# Side-chain changes in an antibody Fv against a Hymenobacter core-binding domain

The target was a core-binding (CB) domain-containing protein from Hymenobacter, possibly just one domain of it. The site spanned the N-terminal helix, a middle stretch, and a later helix with the loop and tail that follow it.

Target sequence: MLHTAAFTTWMLNQGYPPKTPRAYLRDIERAVARTGVALEPISVANTNQLLHRIDNESLARTRKQISNDKSAVNCYHEFRTGLALPGYKRRGAQLAAAV

Starting Fv: VH: QVQLLESGAVLARPGTSVKISCKASGFDEDLLNSHWVKQRPGQGLEWIGGNLYLYNLTMYDPKFQGRVTITADTSTSTVFMELSSLRSEDTAVYYCARKLSGSFAYWGQGTLVTVSS VL: DIQMTQSPSSLSASVGDRVTITCKASQDIRLSLSWYQQKPEKAPKSLIYYSSFLEDGVPSRFSGSGSGTDYTLTISSLQPEDFATYYCLQSRKSPATFGGGTKVEIK

Folding the sequences together gives this model.
């Protein structure tokens, strides 16, 4: 199960806009339900599998919808592991990474 | 689930080196965000350093800088800590741990290193 | 370095007591604080992450609170299996630093 309360608190503490955590959680939950790919237990492999399935929706969904889903998934991965996946950048206001 | 298994206890002489292993099982090997923690007999916990595998970045507490080396072998899901120029105060249990959501969520069973004069 | 001052260093309590342990950081750690339980001859066990969120399988009698520099672990009704040493850890800045520990002993 997603760590929804902790993710919300972490995102707000990182300087994300107040409504962004709810929007990201909605995007993640819908993507998991739609693709059937679980994000927990967290791993680089599970995250990449979900991202790959989202990319495979390009004929059914807009580039913006795909981009929003990928941003949400990557943000959750960073919350859980402390590491942004290579090539991914946060959106919105952000603080320096912790240890 | 995820299990961290450390190598066995070591009896070492002063001035030598020890290399401890920590093998992960039950989870994806890319969770090698690995940390090492020292505990001297009857004392508290002390952070030694960590390896942020995906960043190719290793960080050490300055008190151990120059004597400790943390490395990883992703093909075997194993992380290593090597401590050189051993002294009596290095007698301790050494734990490996994996970090998730800002905490050390998984811990090895600990490796006792005894440095005898 | 960020210094973590944990208090008390030890306490004696009875089953059913409410126990409160504090950690004070020398600078703002922005909720980057976790709590661990360690029993003799055992590895530490993570209890609470990011100041206030329980790890899976941790009983609800454990709670964490605090922000900025001041953080608290509370055990609402102490049980026999809770006699242990407790540590906080800040992970806001390198080097990560533990509090000195609190030994909770049976009265």
């Amino acid at each position: 199960m997603l760590h929804t309360a902790a993710f919300t608190t972490w995102m707000l503490n990182q300087g994300y806009p107040p409504k962004t955590p709810r929007a990201y959680l909605r995007d993640i939950e819908r993507a998991v339900a739609r693709t059937g790919v679980a994000l927990e237990p967290i791993s680089v492999a599970n995250t990449n599998q979900l991202l790959h399935r989202i990319d495979n929706e390009s004929l059914a969904r807009t580039r913006k919808q795909i981009s929003n889903d990928k941003s949400a998934v990557n943000c959750y991965h960073e919350f859980r592991t402390g590491l942004a996946l290579p090539g991914y950048k946060r959106r919105g206001a952000q603080l320096a990474a912790a240890v | 689930q995820v299990q961290l298994l450390e190598s066995g206890a070591v009896l070492a002489r002063p001035g030598t080196s020890v290399k401890i292993s920590c093998k992960a099982s039950g989870f994806d090997e890319d969770l090698l965000n690995s940390h090492w923690v020292k505990q001297r007999p009857g004392q508290g916990l002390e952070w030694i350093g960590g390896n942020l595998y995906l960043y190719n970045l290793t960080m050490y507490d300055p008190k151990f800088q120059g004597r400790v080396t943390i490395t990883a072998d992703t093909s075997t899901s194993t992380v290593f800590m090597e401590l050189s120029s051993l002294r009596s105060e290095d007698t301790a249990v050494y734990y490996c741990a994996r970090k998730l959501s800002g905490s050390f969520a998984y811990w090895g069973q600990g490796t006792l290193v005894t440095v005898s004069s | 370095d960020i210094q973590m001052t944990q208090s008390p260093s030890s306490l004696s309590a009875s089953v059913g007591d409410r126990v409160t342990i504090t950690c004070k950081a020398s600078q703002d750690i922005r909720l980057s604080l976790s709590w661990y339980q360690q029993k003799p001859e055992k590895a530490p066990k993570s209890l609470i992450y990011y100041s206030s969120f329980l790890e899976d399988g941790v009983p609800s009698r454990f709670s964490g609170s605090g922000s900025g520099t001041d953080y608290t672990l509370t055990i609402s009704s102490l049980q026999p299996e809770d006699f242990a040493t407790y540590y906080c850890l800040q992970s806001r800045k390198s080097p990560a630093t533990f509090g000195g520990g609190t030994k909770v002993e049976i009265k």

Numbering is sequential along each chain, and residues without a VH or VL label belong to the target. Initially, VL faced A5, A6, T9, W10 and N13 on the first helix, while VH met S43 to A45 and F79 to A84. Both reached the terminal V99.

All structures and outcomes here are predictions from a model, untested by experiment. Each variant was compared with its parent, the best design up to that point.

## 1. VL S32Y and VL Y50W

Together, VL S32Y and VL Y50W gave a predicted loss. VL Y32 reached Q14 and A98, where serine had made no lasting contact. VL W50 still lay against T9 and W10 but lacked the tyrosine's hydrogen bond to N13, and VL R30 also lost part of its hold there. Disturbing N13 may have outweighed the additions, and the parent was kept.

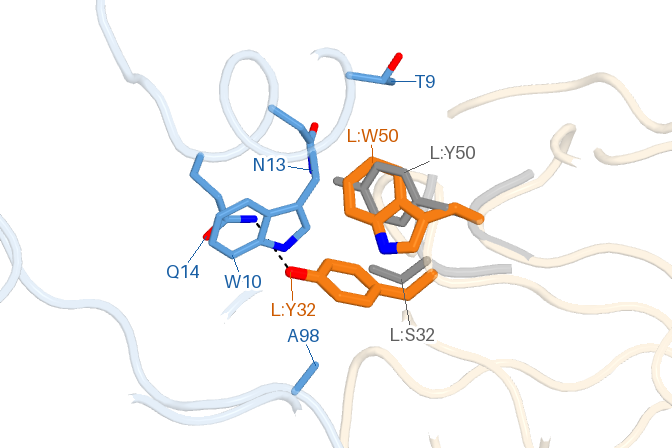
VL Y50W and VL S32Y beside T9, W10, N13, Q14 and A98, with old side chains gray, new ones orange and target residues blue. Here and below, any dashes link polar atoms that lie close in one sampled model; the discussion ignores those that don't recur across predictions.

## 2. VH G102Y and VL S32A

The variant with VH G102Y and VL S32A was expected to be a stronger binder. Where glycine had offered nothing, VH Y102 hydrogen-bonded to W10 and nestled against W10 and A98. Neither residue at VL 32 engaged the target, and VL R30 lost its packing against N13. The added ring seemed the likelier source of the gain, and both substitutions were carried forward.

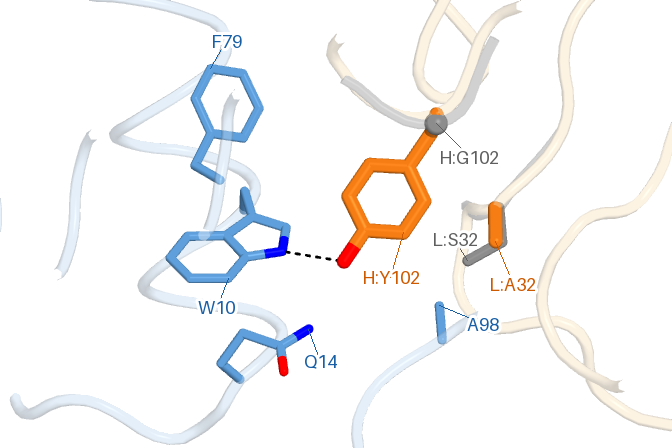
VH G102Y and VL S32A with W10, Q14, F79 and A98.

## 3. VH Y102G and VL Y50L

Combining VH Y102G with VL Y50L was predicted to destabilize the complex severely. Glycine gave up the W10 and A98 contacts, while VL L50 reached only A6, abandoning T9, W10 and N13. VH contacts with I42, V44 and T81 also fell away. Stripping both rings from W10 was probably costly, and the pair was dropped.

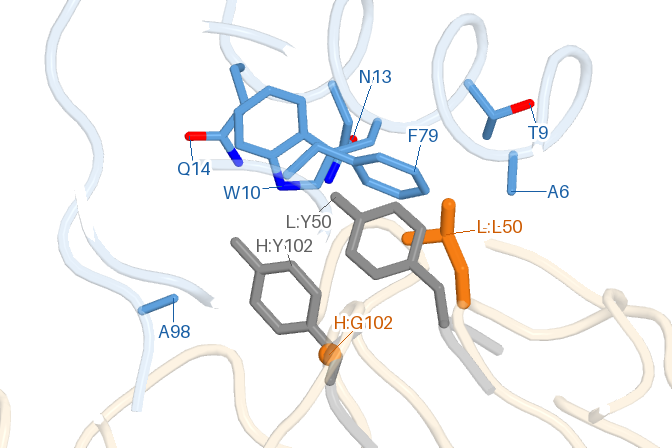
VL Y50L and VH Y102G with A6, T9, W10, N13, Q14, F79 and A98.

## 4. VH Y55M and VL F53A

VH Y55M with VL F53A was far inferior by the score. VH Y55 had covered L83 through P86 and hydrogen-bonded to the A84 backbone; methionine kept only L83. VL F53 had lain across A5, A6 and T9, whereas alanine just grazed A6. Either loss of a broad, flat surface could explain the result, and neither substitution was kept.

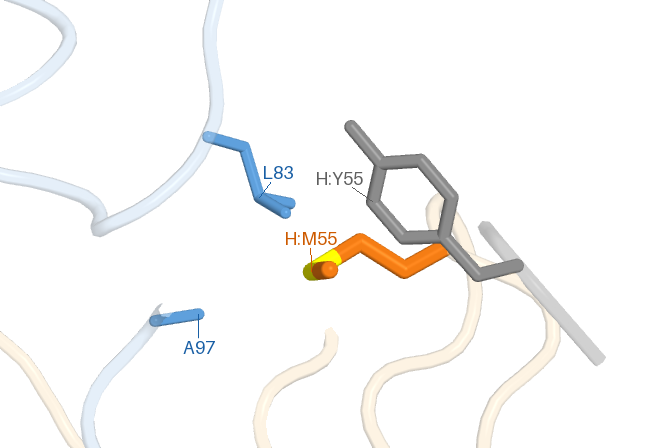
VH Y55M near L83 and A97, with the old binder superimposed on the new pose.

## 5. VH L54W, VH L100E and VL A96S

A predicted gain followed VH L54W, VH L100E and VL A96S. VH E100 retained leucine's contact with I42 and added a salt bridge to R80. VH W54 settled against V44, which leucine had only brushed, and VL S96 met V99. VH Y102 lost A98, and VL S91 lost its backbone bond to V99. The charge pairing was an attractive explanation, though not an isolated one, and all three entered the parent.

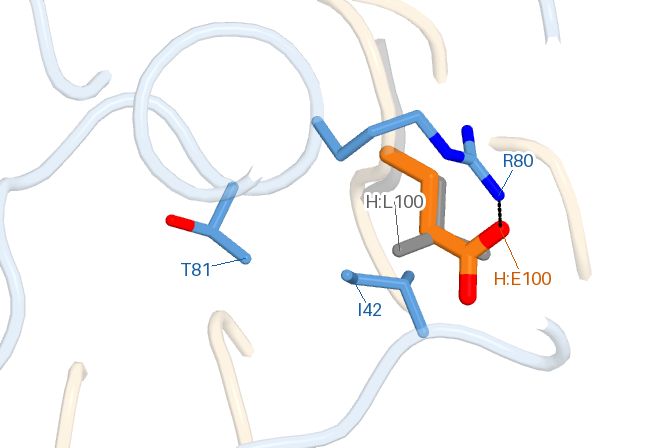
VH L100E with I42, R80 and T81.

## 6. VL F53Y and VL S91D

With VL F53Y and VL S91D, the Fv was much less likely to bind, by the model. VL Y53 preserved the ring's contacts and added a hydrogen bond to T9. VL D91 lost serine's faint touch on V99, and VL R30 lost a hydrogen bond to N13. An unpartnered carboxylate near the target's C-terminus may have been unfavorable, but the contacts did not settle it. The parent stood.

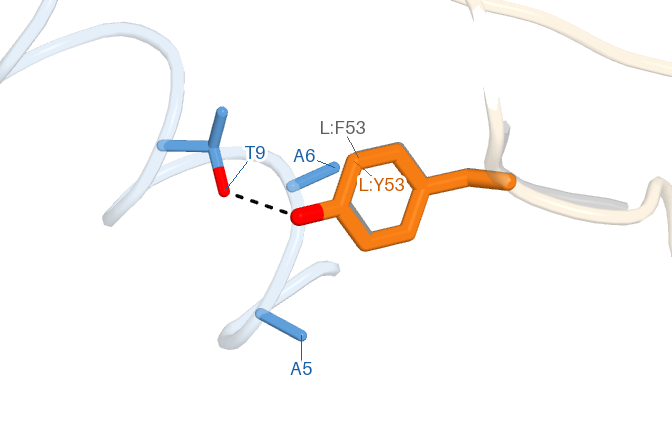
VL F53Y against A5, A6 and T9.

## 7. VH L57F, VL Y49Q and VL R92T

VH L57F, VL Y49Q and VL R92T produced a large predicted loss. The framework residue VL Y49 had hydrogen-bonded to H3 and rested on A6, but glutamine only skimmed H3 and F79. VH 57 and VL 92 remained marginal, while the hold on I42 and N13 loosened. Losing the tyrosine was the most visible suspect, and the set was discarded.

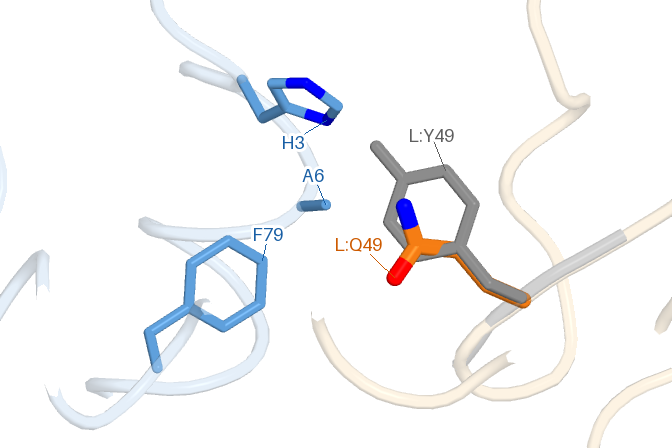
VL Y49Q with H3, A6 and F79.

## 8. VH Y102R, VL R30Y and VL Y49L

The combination of VH Y102R, VL R30Y and VL Y49L was expected to be a far weaker binder. The model could not place it reliably, so its contacts could not be read. The replaced residues had hydrogen-bonded to W10, N13 and H3, respectively, suggesting that too much of the N-terminal grip went at once. Nothing was carried forward.

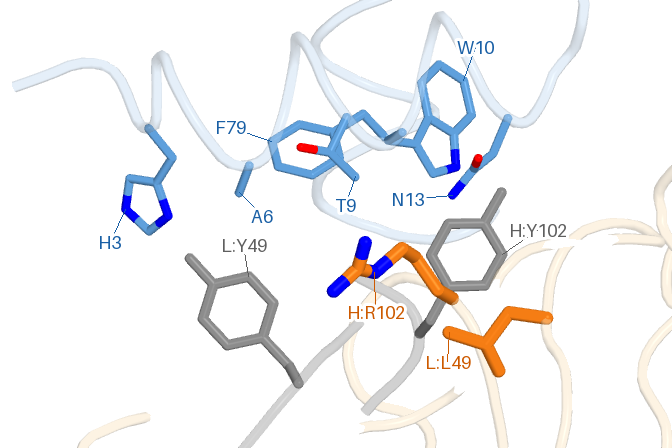
VH Y102R and VL Y49L with H3, A6, T9, W10, N13 and F79.

## 9. VL L31H and VL F53D

Introducing VL L31H and VL F53D was predicted to destabilize the complex greatly, leaving its geometry uncertain. VL L31 had sat at the fringe of T9 and N13, and VL F53 had covered A5, A6 and T9. That largely nonpolar patch would do little to compensate an aspartate for shedding its water. The parent was retained.

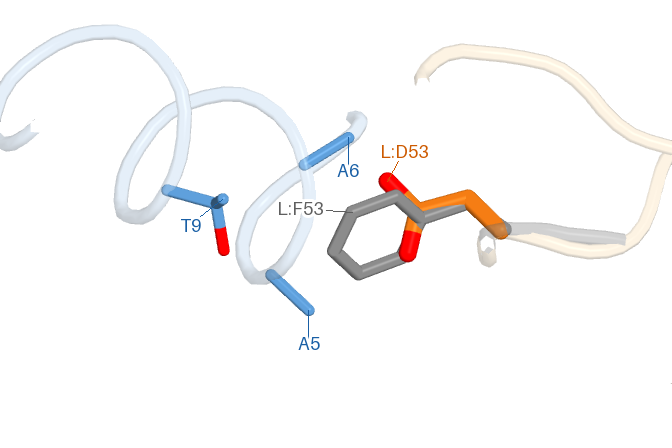
VL F53D near A5, A6 and T9, with the variant superimposed on the earlier design's pose.

## 10. VH D28T and VH Y55H

VH D28T plus VH Y55H was superior by the score. VH H55 kept L83, P86 and the hydrogen bond to the A84 backbone, although tyrosine's bond to H77 and its packing with A84 and L85 disappeared. VH T28 gave up aspartate's slight contacts around S43, and neighboring VH F27 came to rest on P41. The contacts did not clearly explain the gain. Both substitutions were adopted.

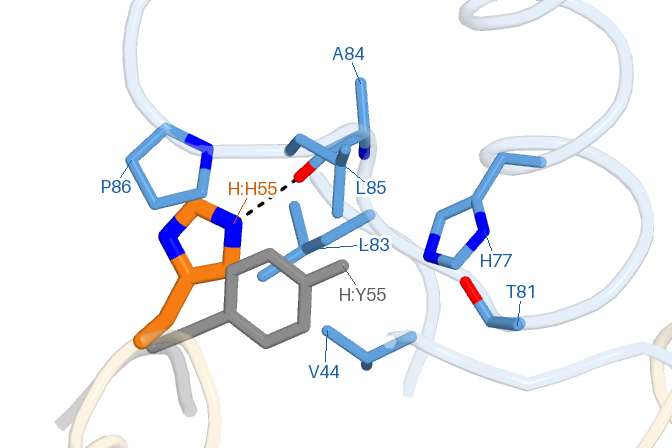
VH Y55H with V44, H77, T81 and L83 through P86.

## 11. VL Y49W, VL Y50T and VL F53Y

Making VL Y49W, VL Y50T and VL F53Y left the Fv far less likely to bind, by the model, with no dependable docking arrangement. The original rings had covered the target's surface from H3 to N13. Tryptophan may have crowded one end, while threonine was probably too short to span T9, W10 and N13. The parent stayed.

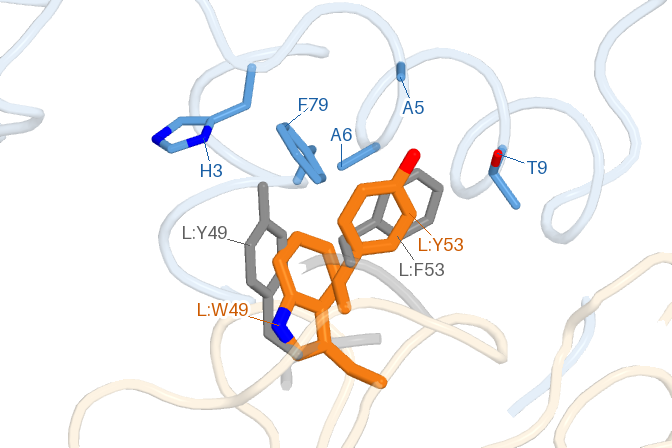
VL Y49W and VL F53Y with H3, A5, A6, T9 and F79.

## 12. VL L31I and VL S96V

VL L31I with VL S96V brought a steep predicted loss. VL I31 made closer contact with N13 than leucine had, and VL V96, like serine, only grazed V99. VL R30 gained L95, while VH Y102 lost the contact it had by then made with F79. These modest shifts did not account for so large a drop. Neither substitution was kept.

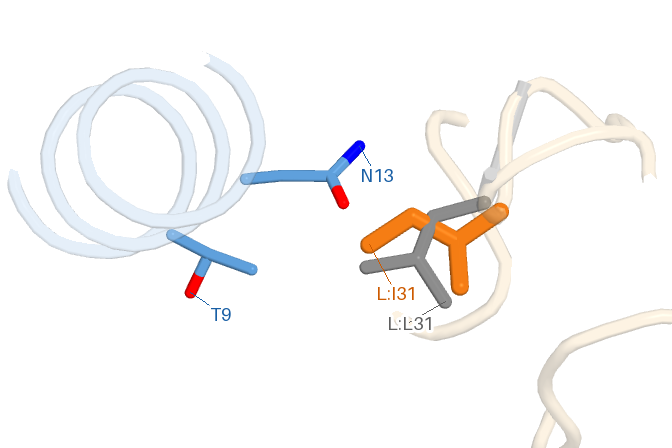
VL L31I beside T9 and N13.

## 13. VH D30N, VH R98N and VL Y50N

The variant bearing VH D30N, VH R98N and VL Y50N was expected to bind much more weakly, and its placement was unresolved. In the parent, VH D30 and VH R98 hydrogen-bonded to the backbones of V44 and I42. Asparagine probably could match neither arginine's reach nor the coverage of T9 and W10 by VL Y50. The set was rejected.

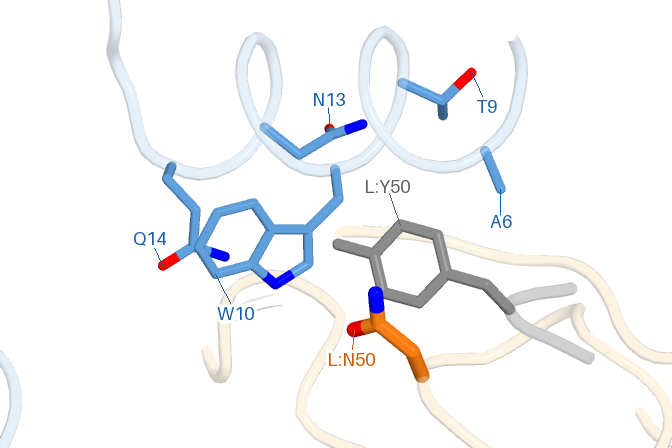
VL Y50N with A6, T9, W10, N13 and Q14.

## 14. VL L31A and VL Y49F

VL L31A and VL Y49F were jointly inferior by the score. VL F49 stayed on A6 but, lacking the hydroxyl, lost the hydrogen bond to H3. VL A31 remained peripheral, VL R30 lost its backbone-mediated bonds to N13, and VH E100 slipped off I42. New packing at L95 and N13 apparently did not compensate, so the parent held.

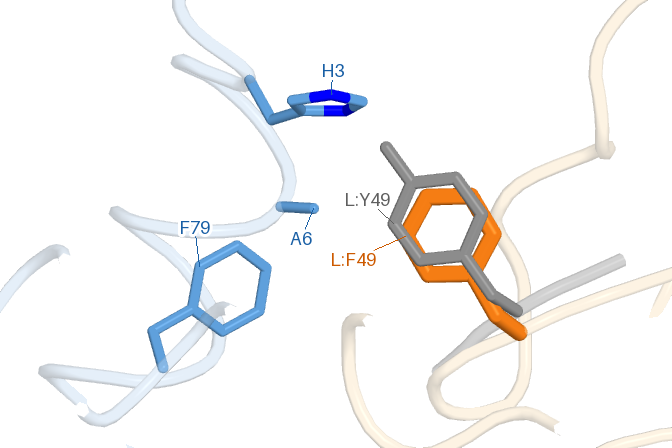
VL Y49F with H3, A6 and F79.

## 15. VH H35V and VL R30L

Pairing VH H35V with VL R30L was predicted to destabilize the complex. VL L30 still bonded to N13 through its own backbone, but a hydrocarbon side chain could not reproduce arginine's other hydrogen bonds. VH V35 lost a slight contact with V99, and VH F27 left P41. The thinner network at N13 plausibly contributed, and the pair was set aside.

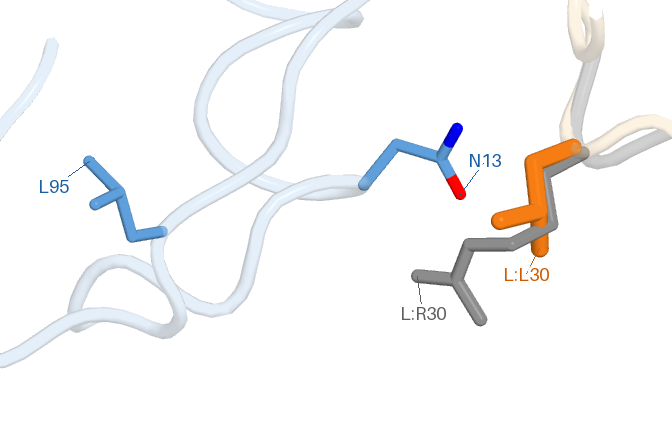
VL R30L near N13 and L95.

## 16. VH R98Q, VL L31G and VL Y50F

A large predicted loss accompanied VH R98Q, VL L31G and VL Y50F, and no trustworthy complex emerged. Phenylalanine removed the hydroxyl available to N13, glycine may have loosened CDR-L1, and glutamine may have fallen short of the I42 backbone. These effects could not be separated, and the parent remained.

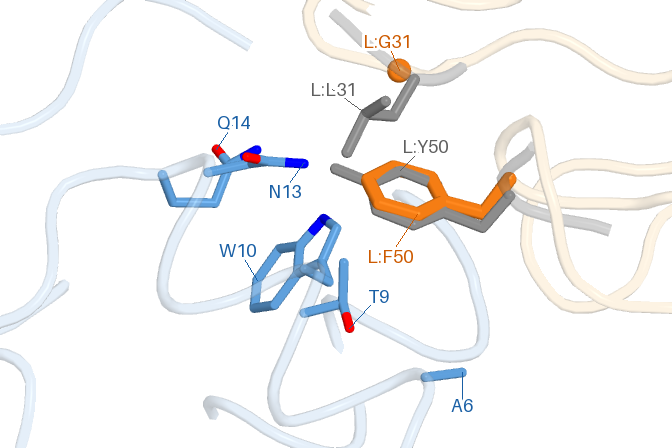
VL Y50F and VL L31G with A6, T9, W10, N13 and Q14.

## 17. VH W54L, VL K93S and VL S94N

VH W54L, VL K93S and VL S94N left predicted binding essentially unchanged. Tryptophan had touched V44, T81, L83 and L85; leucine kept only V44, which VH D30 now also pressed against. The VL positions had merely bordered V99. The indole's extra coverage therefore seemed dispensable in this combination, but with no gain the parent was kept.

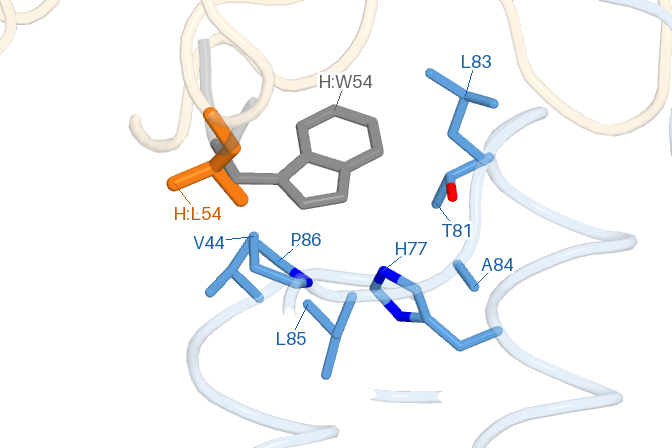
VH W54L with V44, H77, T81 and L83 through P86.

## 18. VH Y102D, VL F53I and VL S96E

With VH Y102D, VL F53I and VL S96E, binding was much less likely, by the model, and the orientation was undetermined. Aspartate removed the ring lying against W10 and F79, isoleucine replaced the flat surface over A5, A6 and T9, and glutamate added charge near V99. Each could have hurt, and none was retained.

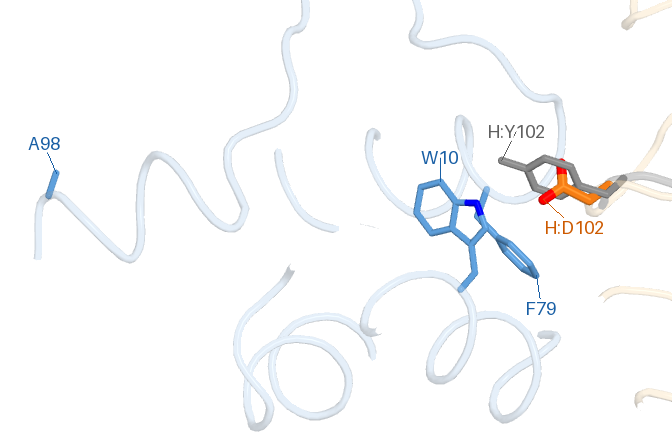
VH Y102D with W10, F79 and A98.

## What the predictions favor at this site

The best design was variant 10, expected to be a much stronger binder than the start, with a confidently modelled interface. It carried VH D28T, L54W, Y55H, L100E and G102Y, and VL S32A and A96S.

Final Fv: VH: QVQLLESGAVLARPGTSVKISCKASGFTEDLLNSHWVKQRPGQGLEWIGGNLYWHNLTMYDPKFQGRVTITADTSTSTVFMELSSLRSEDTAVYYCARKESYSFAYWGQGTLVTVSS VL: DIQMTQSPSSLSASVGDRVTITCKASQDIRLALSWYQQKPEKAPKSLIYYSSFLEDGVPSRFSGSGSGTDYTLTISSLQPEDFATYYCLQSRKSPSTFGGGTKVEIK

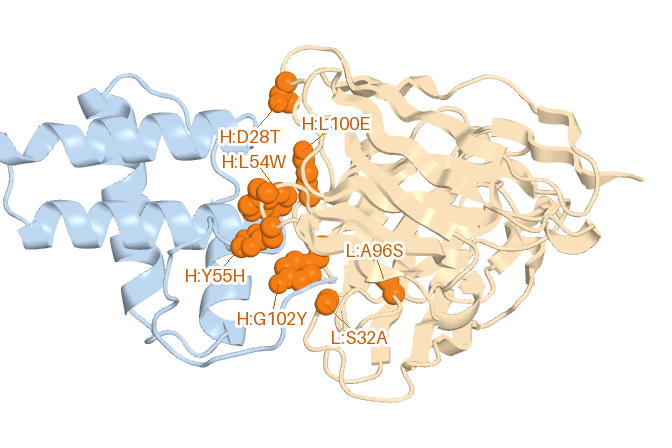
The complete final complex, with the target pale blue, the Fv pale orange and side chains differing from the start as orange spheres.

Because substitutions always came in groups, the preferences at individual positions remain inferences. Along the first helix, the predictions favored aromatic rings: VL F53 over A5, A6 and T9, and tyrosines at VL 49, VL 50 and VH 102, combining packing with hydrogen bonds to H3, N13 and W10. VL R30 supplied further bonds to N13.

On the VH side, they favored a glutamate at VH 100 opposite R80, a ring at VH 55 able to hydrogen-bond to the A84 backbone, and either leucine or tryptophan at VH 54 against V44. VH D30, N33, R98, K99 and S101 provided polar partners for the target's backbone.

The changes to avoid were stripping or reshaping the rings along the first helix, weakening the N13 network, and adding acids away from a positive partner. Even the peripheral VL L31 was never replaced without a predicted loss, and extra contacts alone did not ensure a better design.